Researcher: The binder covers a surface of inaD-like protein, from Laurasiatheria, where strands lie beside a helix, with loops around the edges. It is an antibody Fv.

The target sequence is MGPRTVEIIREPSDALGISIAGGKGSPLGDIPIFIAMIQASGVAARTQKLKVGDRIVSINGQPLDGLSHADVVNLLKNAYGRIILQVP

The starting design is VH: QVHLVQSGAEVKKPGASVKVSCKASGYSSTKGDLHWVRQAPGQRLEWMGWIHTLVGKTRYSQKFQDRVTITRDTSASTAYMELSSLRSEDTAVYYCALEIELVDDELYIIWGQGTMVTVSS VL: DIVMTQSPDSLAVSLGERATINCKSSQNLFNKYDGKHELAWYQQKPGQPPKLLFYWASNRASGVPDRFSGSGSGTDFTLTISSLQAEDVAVYYCHQMLHYPYTFGGGTKVEIK

Here is the predicted structure of the unmutated complex.
């Protein structure tokens, strides 16, 4: 499986409906960011292109290496419109 | 949604071991920190440890570290807590609780129904 | 270990009146990595598992009535029931998830006066 790009369209009232694990300050320690849960009602699930265990390496061109868990949560929480995820 | 169903009540003698199961049902891709918490009669809740159900990493309360083992079977969506060298003060209701933090600033904690473990001579 | 101290141990309140429960931690519960206080409130009725009321001190869990509110920061936290209802009779616990072992308060039993 080569790297892939996943596009999510998120309106202001939409929830992404994912949880992530990893990154600095997480209970798991400083490990790569990955998707831990996908809620069926969220827009991430509607893509049908994401699964639990997928590692996310960038969000809208922003690399995630070196960011804290909270930084990545904030990037995702505040991302609206066309959201582009890079998944290895 | 996600439900946690625990194994049935146990009666044990001092010195024995008990293994309590916690099965997740509902949406099958749910992973997170699954905690084990116990409550002796009339006492406060007491955290024992957790396992990340996807990764398998564990953390234990130092109080229980030499007697507790938390494991999971990913294919069965089930976690286990085994407590060895049981004593009468281990008599308690044992709960599993799955913690899920969504990036949408929502936190869910889903509790199993509890498993009564009675240790008596 | 972080010691969680609740006060009062028990509280009798008339229906429709205000109930106030305090929780004090022996250490600051602020998580510098996410900017949140790692403090939760639970309601527990006899024979039932705990029910989450608030997380991150003031964030309302799904399905929790508006009469409940959580507040506080640092080491001092408060759960308030603005107008006590019969179904609110329970034991309430605060819980910290900042440092291992994750500890609970001793509980506050709320009764109808």
């Amino acid at each position: 499986m080569g790297p892939r790009t996943v596009e999510i369209i998120r309106e202001p009232s939409d929830a992404l409906g994912i949880s992530i694990a990893g990154g600095k300050g997480s209970p798991l320690g400083d490990i790569p960011i990955f998707i831990a849960m996908i809620q069926a009602s969220g827009v991430a699930a509607r893509t049908q292109k994401l699964k639990v265990g997928d590692r996310i390496v960038s969000i809208n061109g922003q690399p995630l290496d070196g960011l804290s868990h909270a930084d990545v949560v904030n990037l995702l929480k505040n991302a609206y419109g066309r959201i582009i995820l890079q998944v290895p | 949604q996600v439900h946690l169903v625990q194994s049935g009540a146990e009666v044990k003698k001092p010195g024995a071991s008990v293994k309590v199961s916690c099965k997740a049902s509902g949406y099958s891709s749910t992973k997170g920190d699954l905690h084990w918490v116990r409550q002796a009669p009339g006492q406060r809740l007491e955290w024992m440890g957790w396992i990340h159900t996807l990764v398998g990493k564990t953390r234990y309360s130092q109080k229980f570290q030499d007697r507790v083992t938390i494991t999971r079977d990913t294919s069965a969506s089930t976690a286990y807590m085994e407590l060895s060298s049981l004593r009468s003060e281990d008599t308690a209701v044992y709960y599993c609780a799955l913690e899920i933090e969504l990036v949408d600033d929502e936190l869910y904690i889903i509790w199993g129904q509890g498993t009564m473990v009675t240790v008596s001579s | 270990d972080i010691v969680m101290t609740q006060s009062p141990d028990s509280l009798a309140v008339s229906l429709g009146e205000r109930a106030t429960i305090n929780c004090k931690s022996s250490q600051n519960l602020f998580n510098k990595y996410d900017g949140k206080h790692e403090l939760a409130w639970y309601q527990q009725k006899p024979g039932q598992p705990p029910k989450l009321l608030f997380y991150w001190a003031s964030n309302r869990a799904s399905g929790v009535p508006d009469r409940f509110s959580g507040s506080g920061s640092g080491t001092d936290f408060t759960l308030t029931i603005s107008s006590l209802q019969a179904e609110d009779v329970a034991v309430y616990y605060c819980h910290q998830m900042l440092h291992y072992p994750y500890t609970f308060g001793g509980g506050t039993k709320v009764e109808i006066k």

Modeller: Every structure and binding effect here is inferred by computation rather than measured. H: and L: mark the antibody's heavy and light chains, target residues have no prefix, and numbering runs sequentially along each chain. Each round is compared with the baseline, the best design so far.

Researcher: We begin with H:V55→I in CDR-H2, where the valine rests against F34. Is that a help, a hindrance, or neither?

Modeller: A predicted hindrance, so valine stays. No reliable pose emerges, but the extra carbon may fit poorly beside the aromatic ring.

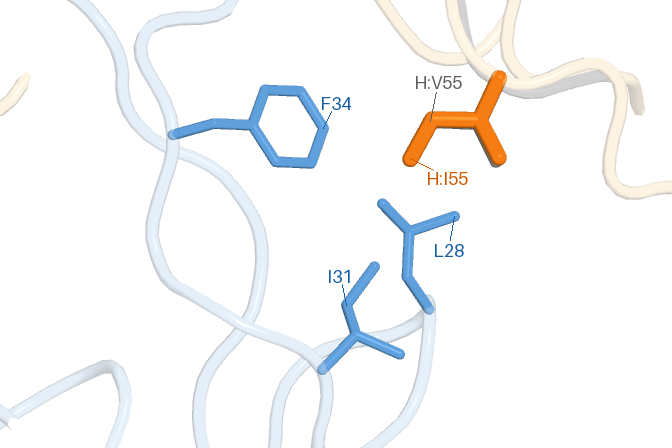
H:V55→I is shown near L28, I31 and F34, with the old side chain gray, the new one orange and target residues blue. These views use one predicted model apiece and draw its polar contacts as dashes; the text goes by what most predictions agree on, which may be fewer bonds.

Researcher: Next come H:L54→F, H:L102→P and L:D34→A together. H:L54 touches F34 and V52, H:L102 in CDR-H3 meets I18 and S19, and L:D34 grazes A70. Would this variant outcompete the baseline?

Modeller: No, it is expected to lose badly and is dropped. Its placement is uncertain. Proline might distort the backbone where CDR-H3 pairs with a target strand, though no mutation can be singled out.

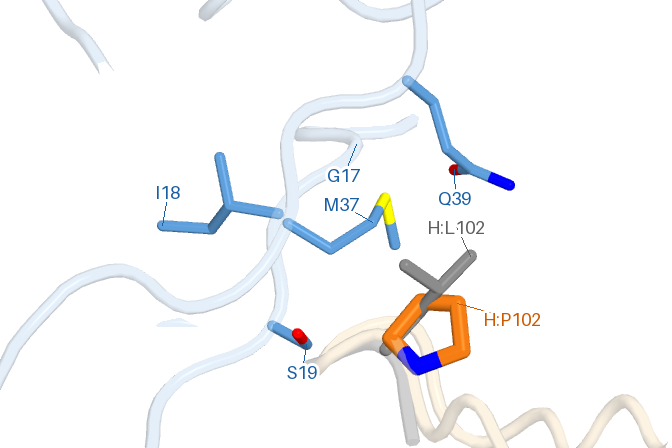
H:L102→P is shown with G17, I18, S19, M37 and Q39.

Researcher: H:V103 sits among L16, I18, I20, V73 and L76, and shares a backbone hydrogen bond with I18. Does H:V103→I undermine what the baseline does well?

Modeller: Yes, predicted binding weakens, and valine is kept. There is no trustworthy structure, but this hydrophobic pocket between strand and helix may lack room for more.

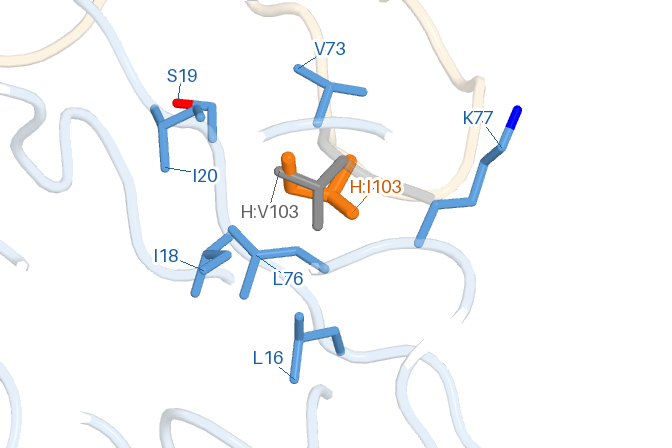
H:V103→I is shown among L16, I18, I20, V73 and L76.

Researcher: H:D104 forms a salt bridge with R10, touches A15 and L16, and hydrogen-bonds to the backbone of L16 and G17. How does H:D104→S rank against the baseline?

Modeller: The baseline is predicted to bind far more strongly, and it stands. The variant's contacts are unresolved. Serine is shorter and uncharged, so it probably cannot both engage the arginine and satisfy that backbone.

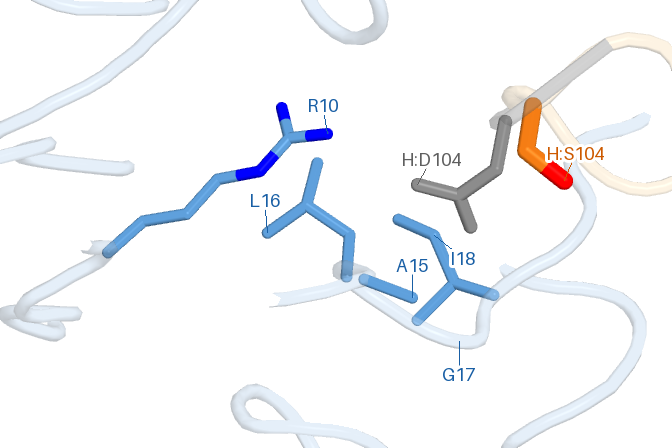
H:D104→S is shown with R10, A15, L16 and G17.

Researcher: H:K57 in CDR-H2 lies against L28 and hydrogen-bonds to its backbone. What is the effect of H:K57→S?

Modeller: Negative, as computed, so lysine remains. Without a dependable pose, I can only suggest that serine is too short to reach that loop.

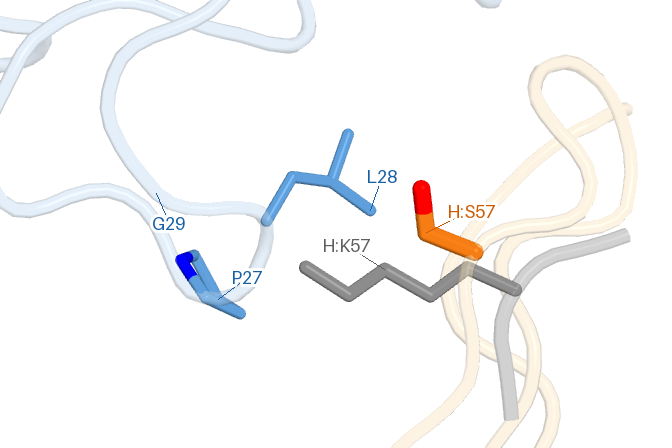
H:K57→S is shown beside P27, L28 and G29.

Researcher: H:S29 in CDR-H1 touches V52. What is your verdict on H:S29→L?

Modeller: A hindrance to modelled binding, so serine stays. The geometry is uncertain. Although leucine is chemically suited to a valine neighbour, its bulk may not fit here.

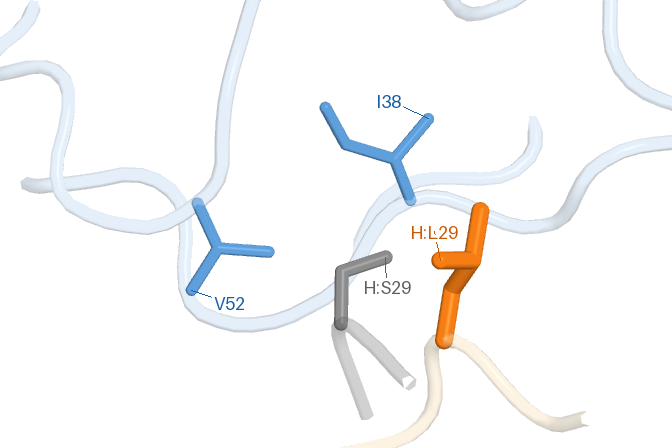
H:S29→L is shown with I38 and V52.

Researcher: Back to the valine surrounded by L16, I18, I20, V73 and L76. Would H:V103→L outcompete the baseline?

Modeller: No, it is predicted to lose by a wide margin and is discarded. It yields no convincing pose. With isoleucine also unfavourable, the pocket seems tight, and leucine may fare worse because it also gives up the beta branching that suits an extended backbone.

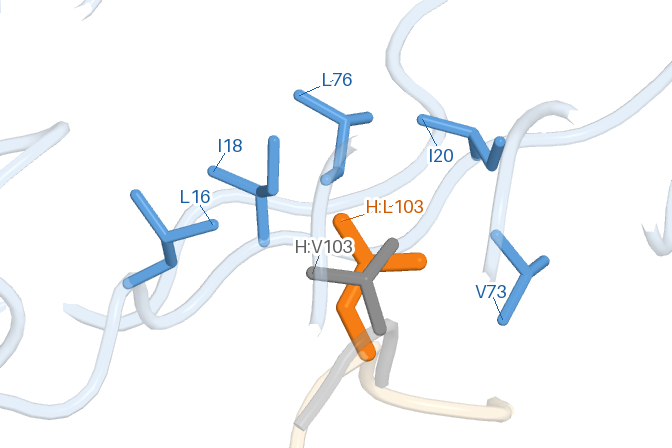
H:V103→L is shown among L16, I18, I20, V73 and L76.

Researcher: L:Y33 in CDR-L1 leans on G25. Does L:Y33→W undermine the baseline?

Modeller: No, it keeps pace in the predictions, though it is not adopted. Tryptophan touches S68 instead, perhaps exchanging one peripheral contact for another of similar worth.

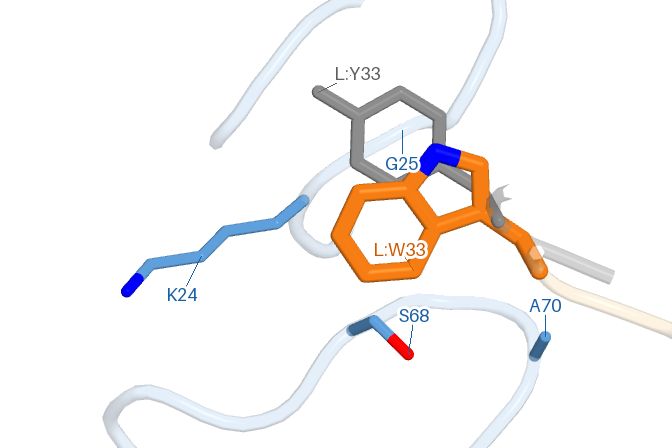
L:Y33→W is shown with K24, G25, S68 and A70.

Researcher: H:L102→T replaces the leucine lying against I18 and S19. Which binds more strongly, variant or baseline?

Modeller: The variant is predicted to be stronger and becomes the baseline. Threonine only brushes I18, S19, M37 and Q39. Elsewhere, H:K31 settles against A36, H:L54 trades V52 for A36, H:V55 trades F34 for I31, and H:W50 loses P27. These shifts don't clearly explain the gain.

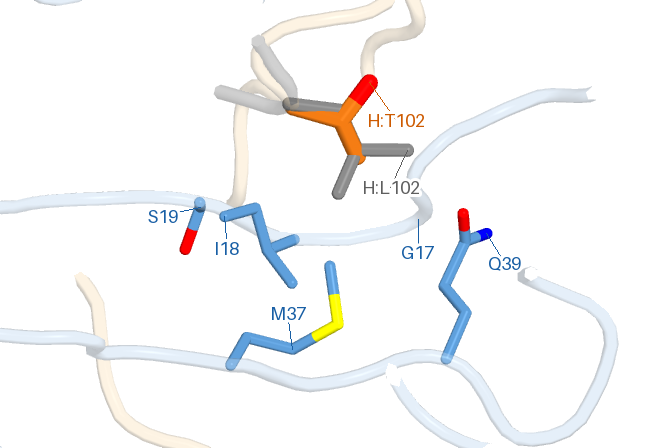
H:L102→T is shown with I18, S19, M37 and Q39.

Researcher: Now take H:K31→G, H:L54→M and L:Y33→K. H:K31 touches A36 and V52 and shares a backbone hydrogen bond with A36. H:L54 meets A36, while L:Y33 now lacks a consistent partner. What is the overall effect?

Modeller: Positive, by prediction, and all three carry forward. Glycine keeps the hydrogen bond, which needs no side chain. Methionine reaches F34, A36 and V52, while L:K33 makes no lasting contact. H:V55 regains F34, and H:V103 picks up I20. Flexible methionine may fit the hydrophobic patch better, but the credit cannot be divided.

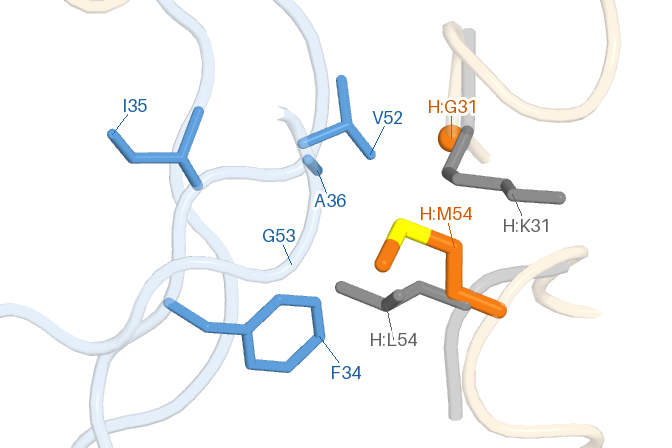
H:L54→M and H:K31→G are shown with F34, A36 and V52.

Researcher: H:T102 only skims I18, S19, M37 and Q39. Is H:T102→W a help, a hindrance, or neither?

Modeller: A help to computed binding, giving a new baseline. Tryptophan spreads over G17, I18, S19, M37, I38 and Q39. H:Y27 gains M37, while H:Y108 stops packing against Q39. The broad indole ring probably buries surface across neighbouring strands that threonine leaves open.

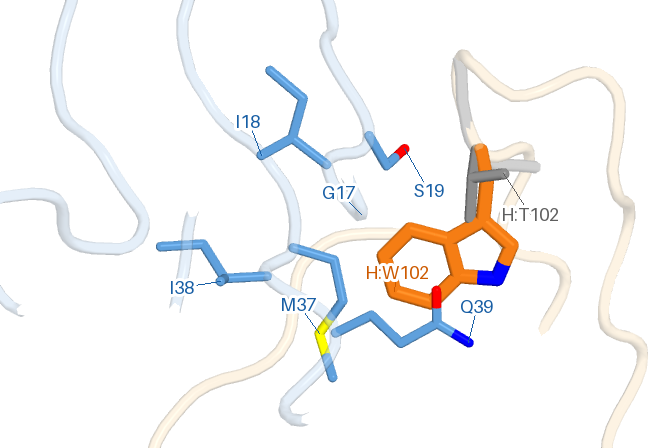
H:T102→W is shown with G17, I18, S19, M37, I38 and Q39.

Researcher: Consider H:T30→M, H:I100→M and H:D104→I. H:T30 and H:I100 both touch M37, and the aspartate holds R10 and the backbone of L16 and G17. Would this variant outcompete the baseline?

Modeller: No, it is expected to fall far behind and is set aside. No clear binding arrangement emerges. Losing the carboxylate is a likely cause, given the earlier serine result, though the methionines could contribute.

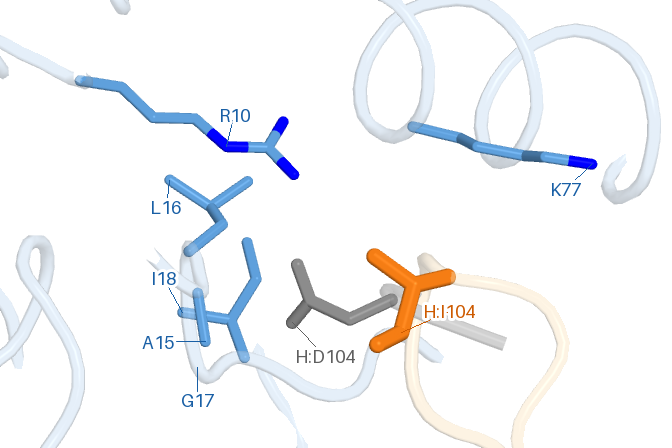
H:D104→I is shown with R10, A15, L16, G17 and K77.

Researcher: Another round combines H:G31→I, H:V55→Q and H:D104→F. The glycine bonds to the backbone of A36, the valine touches L28 and F34, and the aspartate pairs with R10. Does this undermine the baseline?

Modeller: Yes, severely in the predictions, so the baseline holds. The new contacts cannot be placed reliably. Phenylalanine offers neither the charge nor the side-chain hydrogen bonds of aspartate, and glutamine brings polarity to a hydrophobic patch. Any of the three may share the blame.

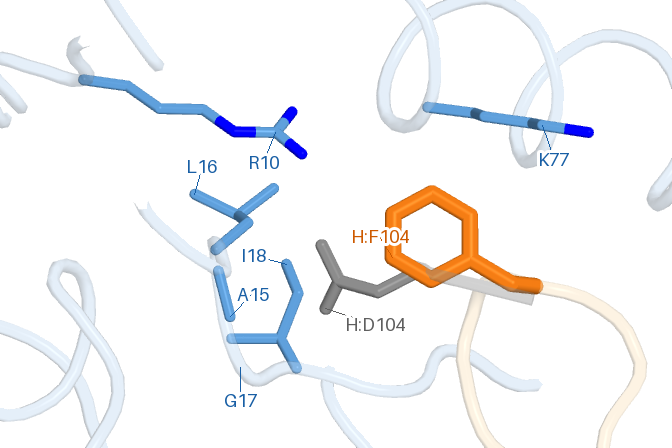
H:D104→F is shown with R10, A15, L16, G17 and K77.

Researcher: Rank H:T30→S, H:M54→I and L:H99→S, taken together, against the baseline. The threonine touches M37, the methionine covers F34, A36 and V52, and the CDR-L3 histidine has no regular contact.

Modeller: They look equivalent in modelled binding, so the baseline stays. H:I54 covers the same residues, H:S30 just grazes M37, and L:S99 remains uninvolved. The patch around F34 seems to accept more than one aliphatic shape.

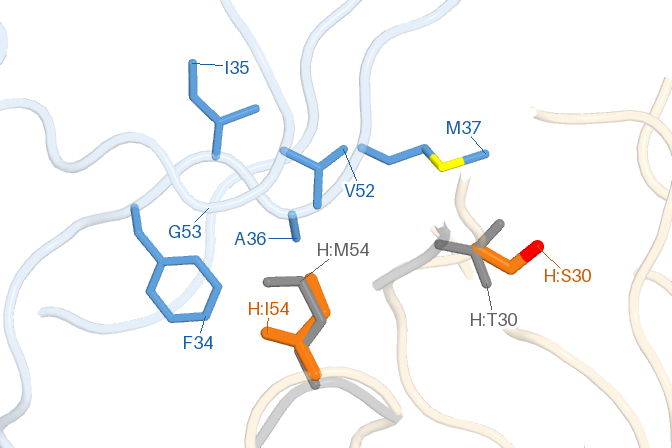
H:M54→I and H:T30→S are shown with F34, A36, M37 and V52.

Researcher: What is the effect of H:G31→N, H:V55→L and H:W102→F? The glycine bonds to A36, the valine meets L28 and F34, and the tryptophan spans G17 to S19 and M37 to Q39.

Modeller: Negative, as predicted, and none is kept. Asparagine touches A36 and hydrogen-bonds to its backbone, leucine keeps L28 but loses F34, and phenylalanine misses I38. H:V103 gains V73, but H:Y27 loses M37 and H:M54 loses V52. Thinner hydrophobic coverage may explain the combined result.

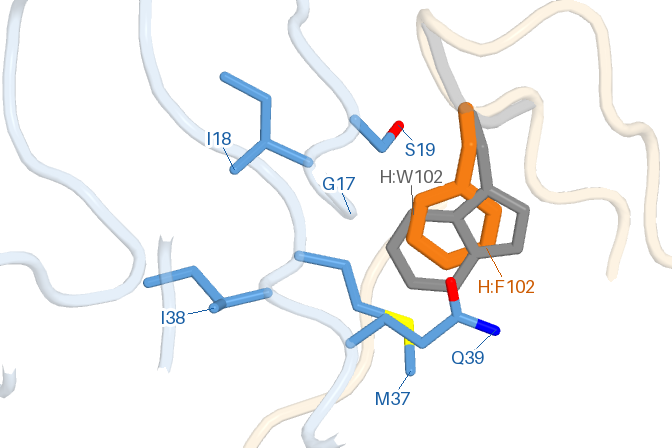
H:W102→F is shown with G17, I18, S19, M37, I38 and Q39.

Researcher: What is your verdict on H:S29→G, H:K57→N and H:Y108→T? H:S29 brushes M37 and V52, H:K57 touches L28 and now bonds to the backbone of P27, and H:Y108 hydrogen-bonds to Q39.

Modeller: A predicted hindrance, leaving the baseline in place. Glycine grazes V52, asparagine touches L28 and bonds to its backbone, and threonine finds no steady partner. Losing the Q39 bond may matter, but that change is not isolated.

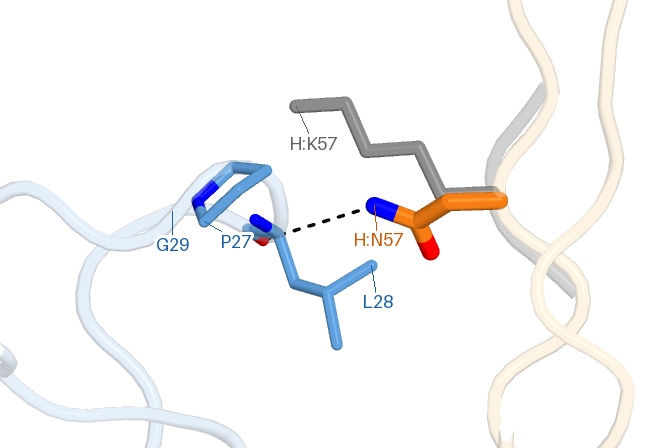
H:K57→N is shown beside P27, L28 and G29.

Researcher: Which design comes out best overall?

Modeller: The one carrying H:K31→G, H:L54→M, H:L102→W and L:Y33→K. It is predicted to bind far better than the start, with a confidently modelled interface.

Its sequence is VH: QVHLVQSGAEVKKPGASVKVSCKASGYSSTGGDLHWVRQAPGQRLEWMGWIHTMVGKTRYSQKFQDRVTITRDTSASTAYMELSSLRSEDTAVYYCALEIEWVDDELYIIWGQGTMVTVSS VL: DIVMTQSPDSLAVSLGERATINCKSSQNLFNKKDGKHELAWYQQKPGQPPKLLFYWASNRASGVPDRFSGSGSGTDFTLTISSLQAEDVAVYYCHQMLHYPYTFGGGTKVEIK

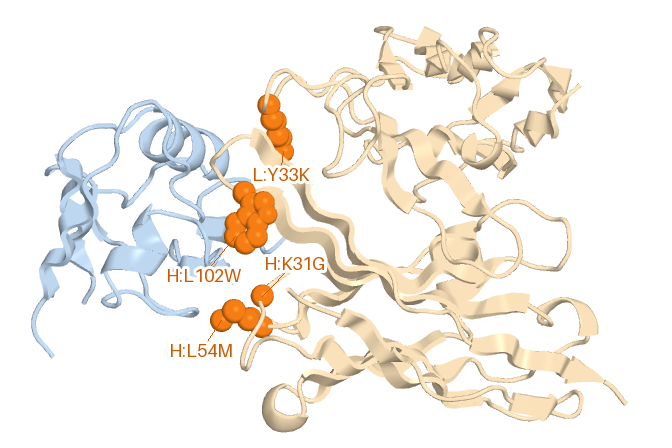
The whole final complex is shown with the target pale blue, the binder pale orange and side chains that differ from the start as orange spheres.

Researcher: So what does this target want from a binder?

Modeller: The predictions favor an interface centred on CDR-H3. H:W102 lays a broad aromatic ring across the strands, H:V103 fits a small branched side chain into the hydrophobic pocket, and H:D104 supplies a carboxylate for R10 and the nearby backbone. H:D105 adds a salt bridge to K77, though no mutation tests it, and H:Y108 bonds to Q39.

Around that core, they favor a backbone bond from H:G31 to A36, an aliphatic side chain such as H:M54 over F34 and V52, compact H:V55, and long H:K57 reaching P27 and L28. The light chain makes no steady contact in the final model. The predictions argue against replacing H:D104, enlarging H:V103, H:V55 or H:S29, and shortening H:K57. More tentatively, they also discourage proline in place of H:W102.